Interviewer: The target is the Toprim domain of recombination protein RecR from Methylorubrum extorquens.

Target sequence: TTLVVVEDVSDLWALERSGAVKARYHVLGGVLSALDGVRPEHLTIARLVERAGEPGVKEIILALNATVDGQTTAHYVTESIKPFGLTVTRLAHGVP

Starting minibinder: QNNKDNPGEFTDEQMERLRRAHEAHMAGRLTEALALDFVQAHIDNGFTDAMIERQIKVYPASADLLREAHARL

Co-folded model of the target and the binder:
Amino acid sequence: TTLVVVEDVSDLWALERSGAVKARYHVLGGVLSALDGVRPEHLTIARLVERAGEPGVKEIILALNATVDGQTTAHYVTESIKPFGLTVTRLAHGVP
Amino acid sequence: QNNKDNPGEFTDEQMERLRRAHEAHMAGRLTEALALDFVQAHIDNGFTDAMIERQIKVYPASADLLREAHARL
């Protein structure tokens, strides 16, 4: 099973239009931001870590914005799920 | 259906509500009913008020309607 991680539901709908492979989505609710005071506990990262550890999950696709905050978030999530030994892929984030 | 223990993992019903609201927003026709559905789906999924406000900001042209819906719920 593949989990596709997005920042917001609007990103989810953009990806749905692409006809991606059968995947389940996880919506973080934003990105980490020192300026806005957004910390990991303010996002759905704890649940994402739990989902990543469930039996049958083999791949995580991080479809986050290519901004500094999106890259910081991707790094944090990658380190948080590293113990599970999953294939972690970063999808090039853009609007076609 | 309420799944507050699984924030970030929307049910199929929640996804359909979110899809309808998104499409209506893109068409410039978001209604109060669809705005309530949008916010309720996030509440049912365990999003906090702060998280919901961040989602509303993603839809700036509809933000006033979405904030009104949020205040009612």

All structures and binding effects discussed here are predicted rather than measured.

How does the binder mutant Val58Gln compare with the starting design in affinity?

Designer: It is predicted to outperform it, and becomes the parent. Both side chains, in helix 3, rest against target Asp8, so the gain may arise elsewhere. Binder Arg54 gains a salt bridge to target Glu7, and packing shifts around target Val9, Ser10, Gly29 and Thr44.

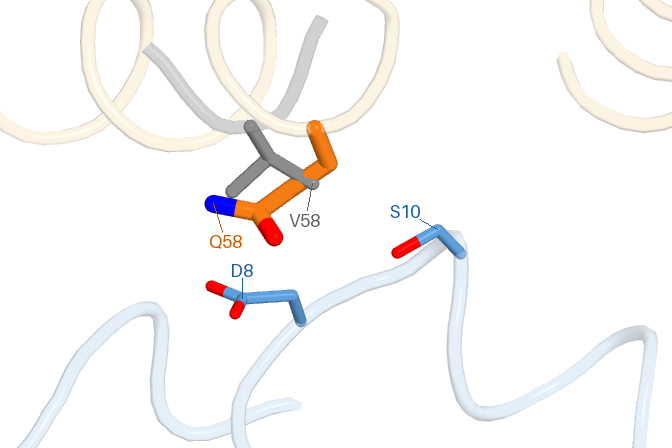
Val58Gln, with the old side chain gray, the new one orange, and target Asp8 and Ser10 blue. Throughout, dashed lines are the polar contacts of just the one model drawn; only those that persist from model to model count as bonds in the text.

Interviewer: Rate Gln40Arg: helps, hurts, or neutral?

Designer: Neutral, by prediction, so the parent stays. Neither side chain at this helix 2 position makes lasting contact with the target, which probably leaves the added charge little to do.

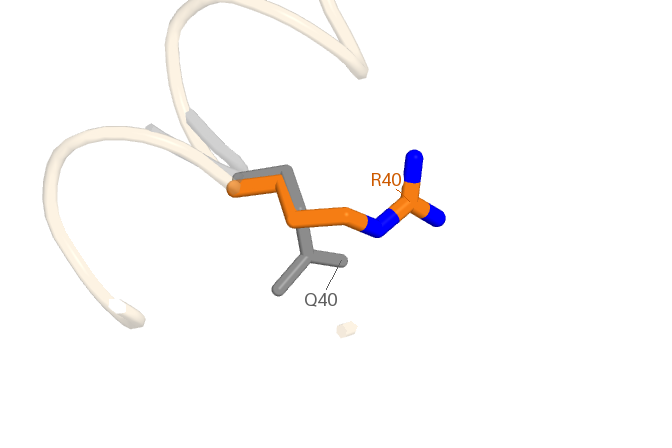
Gln40Arg, with no target residue near enough to draw.

Interviewer: Does Phe10Ile bind more tightly than the parent?

Designer: No, modelled binding is weaker. This loop phenylalanine lies against target Val9 and Val27, while the smaller, branched isoleucine keeps only Val27. New binder contacts with target Trp13 and Ser10 apparently fail to compensate.

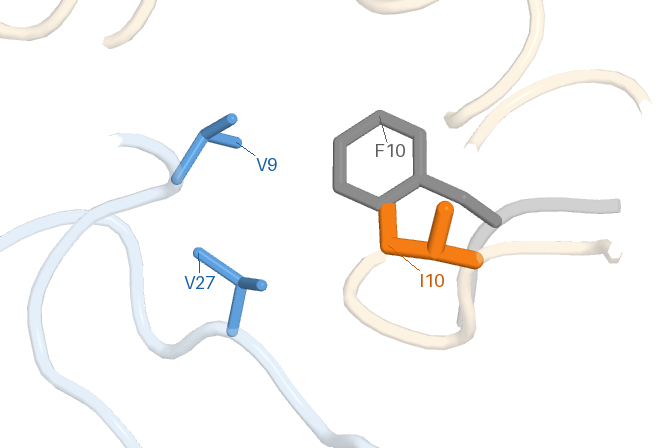
Phe10Ile beside target Val9 and Val27.

Interviewer: Would Met15Lys be worth keeping?

Designer: No, predicted binding declines. In helix 1, methionine nestles against target Leu12 and Trp13. Lysine trades that for a salt bridge to target Glu16, and binder Glu9 loses its bridge to target Arg47. Hydrophobic packing seems worth more here than a new charge pair.

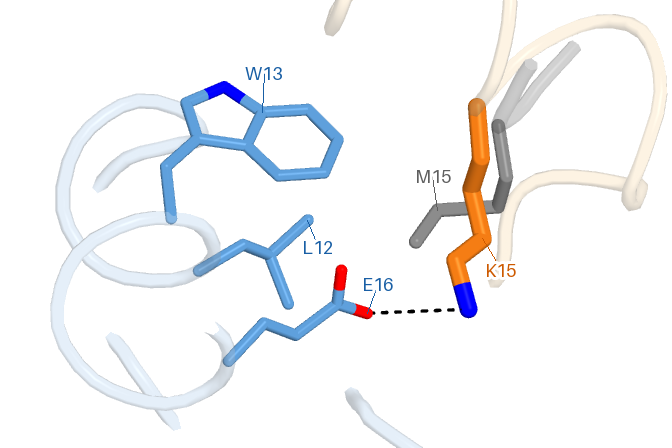
Met15Lys with target Leu12, Trp13 and Glu16.

Interviewer: Describe the predicted effect of Phe10Arg.

Designer: Negligible, so the parent stands. Like isoleucine, arginine keeps target Val27 and loses Val9, but this time binder Phe38 picks up Val9. That may explain why arginine is tolerated better.

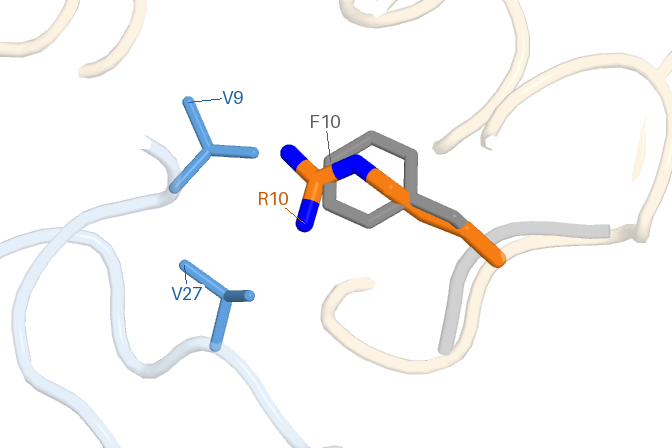
Phe10Arg beside target Val9 and Val27.

Interviewer: How does Met51Glu compare with the parent?

Designer: It falls far short in predicted affinity. This helix 3 methionine only grazes target Leu28, Gly29, His42 and Thr44, and glutamate grazes His42 and Leu43. Such light contacts hardly explain the drop. The charge may unsettle its neighbours, since binder Phe47 and Arg54 lose their packing against target Gly29 and Asp8, respectively.

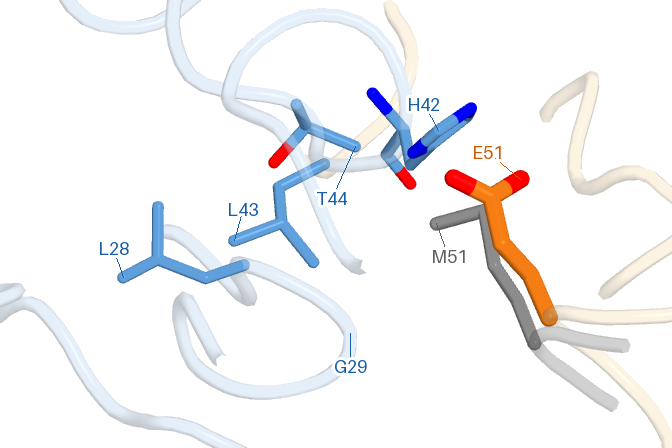
Met51Glu with target Leu28, Gly29, His42, Leu43 and Thr44.

Interviewer: Does Phe47Tyr help, hurt, or make no difference?

Designer: It hurts predicted binding badly. The loop phenylalanine covers target Val27 and Gly29, whereas tyrosine retains only Gly29. Perhaps there is no room or hydrogen-bond partner for the added hydroxyl.

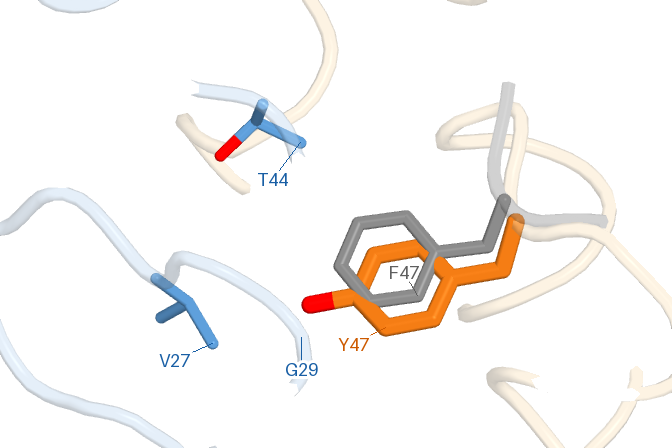
Phe47Tyr with target Val27, Gly29 and Thr44.

Interviewer: Is binding tighter with Arg54Asn?

Designer: No, it is computed to be far weaker. From helix 3, arginine forms salt bridges with target Glu7 and Asp8 and leans on Asp8 and Gly30. Short, neutral asparagine offers just a hydrogen bond to the backbone of target Gly29, probably a poor substitute beside that acidic loop.

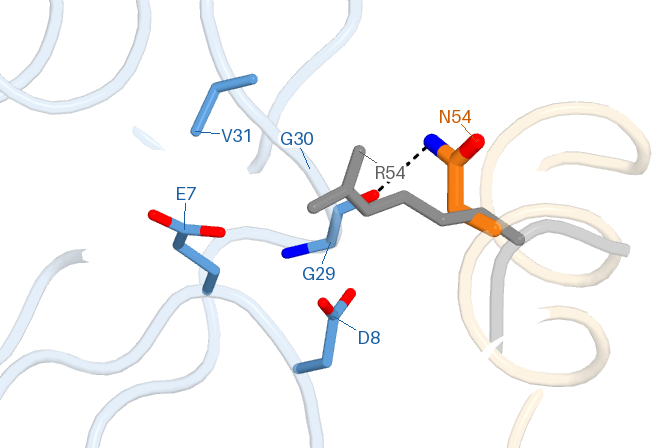
Arg54Asn with target Glu7, Asp8, Gly29 and Gly30.

Interviewer: If Asn6Tyr were adopted, would it earn its place?

Designer: No, modelled binding declines. The loop asparagine hydrogen-bonds to target Arg47 and rests against it. Tyrosine merely brushes target Arg47 and Glu54, suggesting that its ring cannot settle in the same spot.

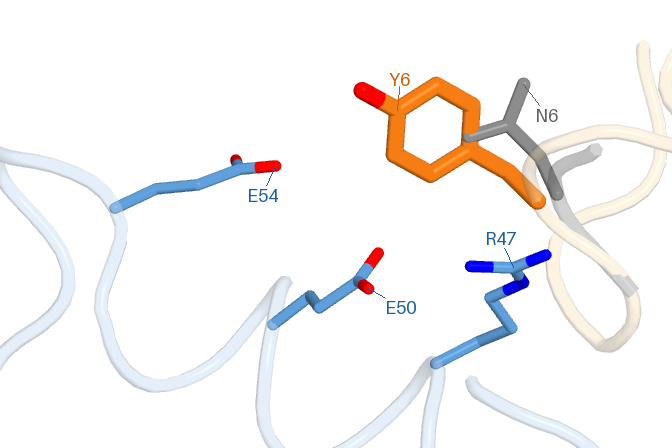
Asn6Tyr with target Arg47, Glu50 and Glu54.

Interviewer: What change is predicted for Asp5Arg?

Designer: None, essentially, and the parent is unchanged. Both side chains only skim target Arg47, so they seem too loosely engaged for the charge reversal to matter.

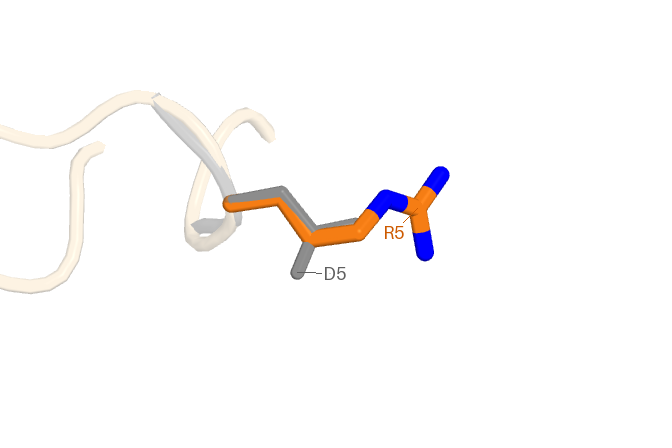
Asp5Arg, with no target residue close enough to show.

Interviewer: Where does Asn6Trp stand against the parent?

Designer: It is predicted to fall short. Tryptophan leaves target Arg47 to lie against target Glu50 and Arg51. Binder Glu9 also loses its bridge to Arg47, and binder Phe47 its contact with target Gly29. The new packing apparently cannot repay those losses.

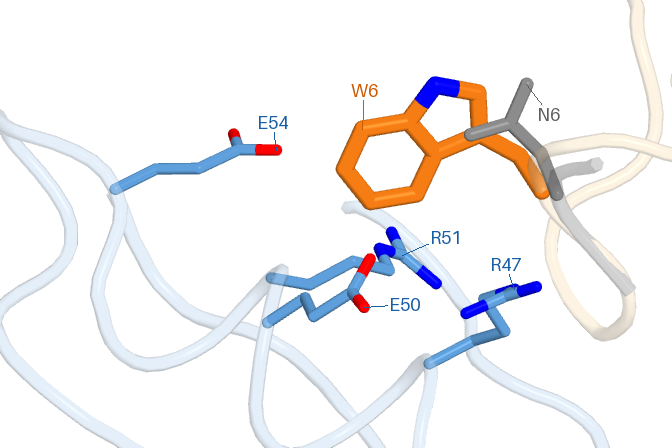
Asn6Trp with target Arg47, Glu50, Arg51 and Glu54.

Interviewer: Is Glu9Gln helpful, harmful, or neutral?

Designer: Neutral in the predictions, and it is not carried forward. This loop glutamate forms salt bridges with target Arg47 and Arg51. Glutamine still hydrogen-bonds to Arg47 and lies along Arg51, so the charge itself appears dispensable.

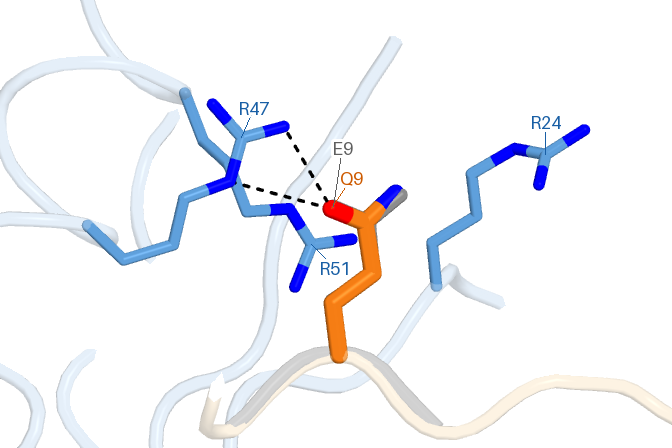
Glu9Gln with target Arg24, Arg47 and Arg51.

Interviewer: Does Glu9Pro hold the target more tightly?

Designer: No, predicted binding is much weaker. Proline keeps none of glutamate's contacts, and nearby, binder Asn6 loses its hydrogen bond to target Arg47 while binder Pro7 leaves target Thr44. Proline has no polar tip and restricts the backbone, so it may also distort the loop.

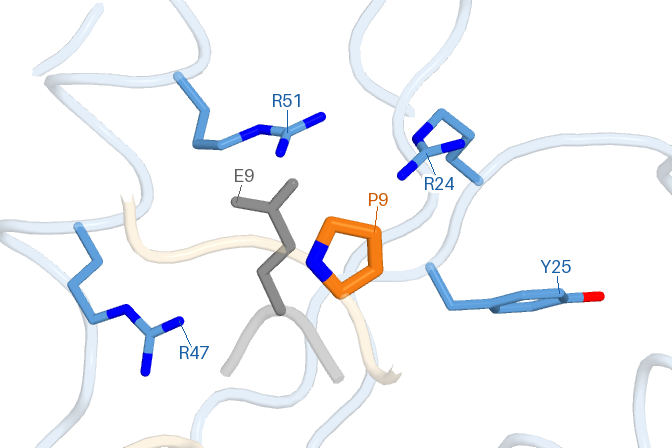
Glu9Pro with target Arg24, Tyr25, Arg47 and Arg51.

Interviewer: Is Gly8Gln a mutation to keep?

Designer: No, computed binding declines sharply. The loop glycine makes a backbone-to-backbone hydrogen bond with target Val27. Glutamine loses it and scarcely reaches target Thr44 and Arg47. That close approach probably depends on glycine's small size or backbone freedom.

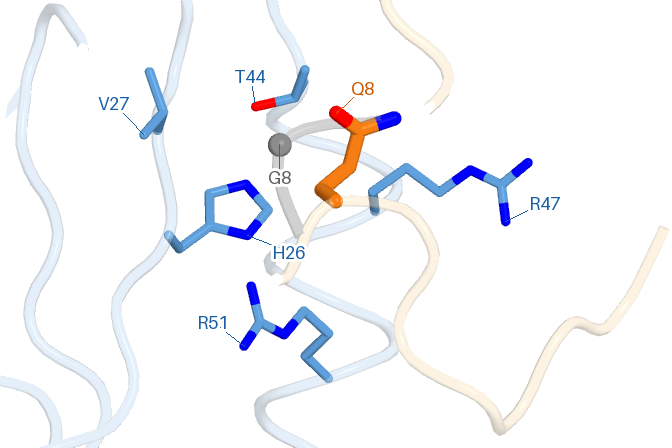
Gly8Gln with target His26, Val27, Thr44 and Arg47.

Interviewer: Give a verdict on the predicted consequence of Asn6Arg.

Designer: Improvement, and this mutant becomes the parent. Arginine gives up the hydrogen bond to target Arg47 but, unlike tyrosine and tryptophan, stays packed against it. Like charges normally repel, although the flat ends of two arginines can stack. That is only a possibility, as the contacts do not clearly explain the gain.

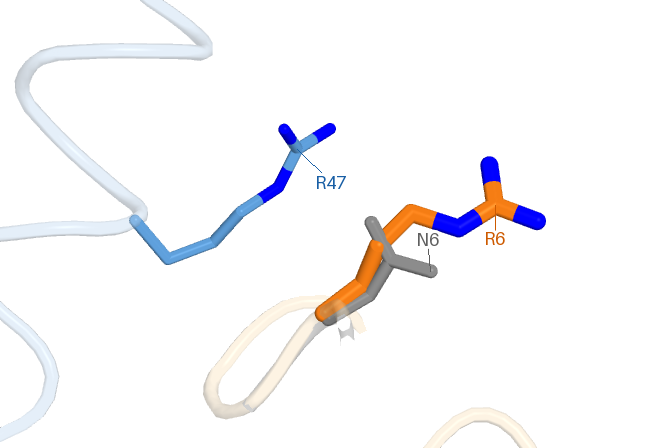
Asn6Arg beside target Arg47.

Interviewer: How does Gln58Ile compare with this parent?

Designer: It falls far below it in expected affinity. Isoleucine still touches target Asp8, but binder Arg54 loses its bridge to target Glu7, and binder His42 and Phe47 come away from target Val9 and Val27, respectively. The bridge is also absent with valine, suggesting that flexible, polar glutamine supports it better than branched hydrophobic residues do.

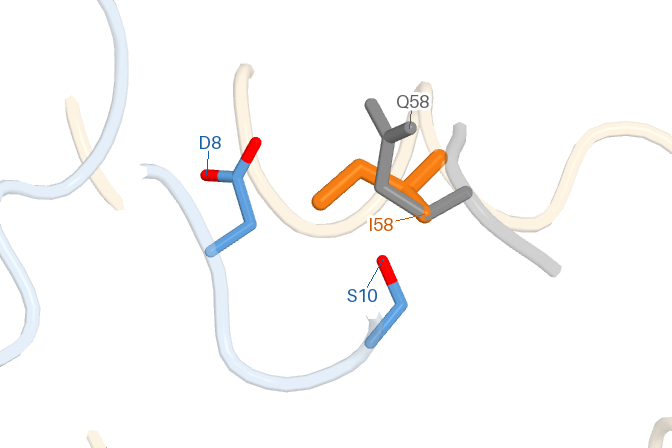
Gln58Ile with target Asp8 and Ser10.

Interviewer: Which design is best overall?

Designer: The one carrying Val58Gln and Asn6Arg. It is predicted to bind far better than the start, with a confidently modelled interface.

Final sequence: QNNKDRPGEFTDEQMERLRRAHEAHMAGRLTEALALDFVQAHIDNGFTDAMIERQIKQYPASADLLREAHARL

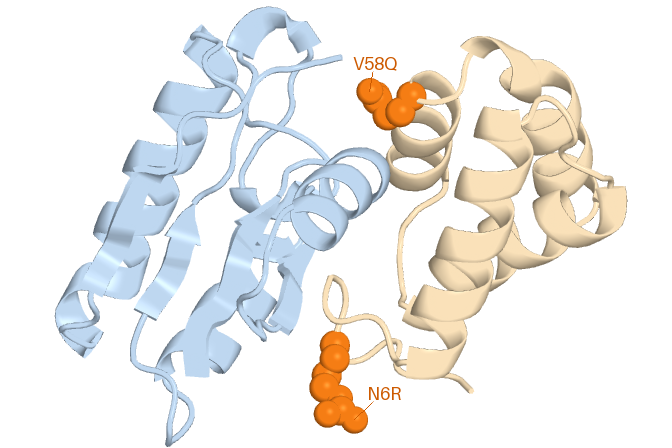
The final complex, with the target pale blue, the binder pale orange, and binder Arg6 and Gln58 as orange spheres.

Interviewer: What does this target want from a binder?

Designer: In the binder's opening loop, the predictions favor Arg6 against target Arg47, Gly8 for backbone pairing with target Val27, and glutamate or glutamine at position 9 facing target Arg47 and Arg51. In helix 3, they favor long, positive Arg54 and polar Gln58 beside the target's acidic Glu7 and Asp8.

They also favor nonpolar side chains: binder Met15 on target Leu12 and Trp13, binder Phe47 on target Val27 and Gly29, and binder Met51 despite its light contact. Binder position 10 accepts phenylalanine or arginine, and positions 5 and 40 tolerate arginine without benefit.

The binder changes they argue against are large aromatics at 6, glutamine at 8, proline at 9, isoleucine at 10 or 58, lysine at 15, an added hydroxyl at 47, a negative charge at 51, and a short, neutral residue at 54.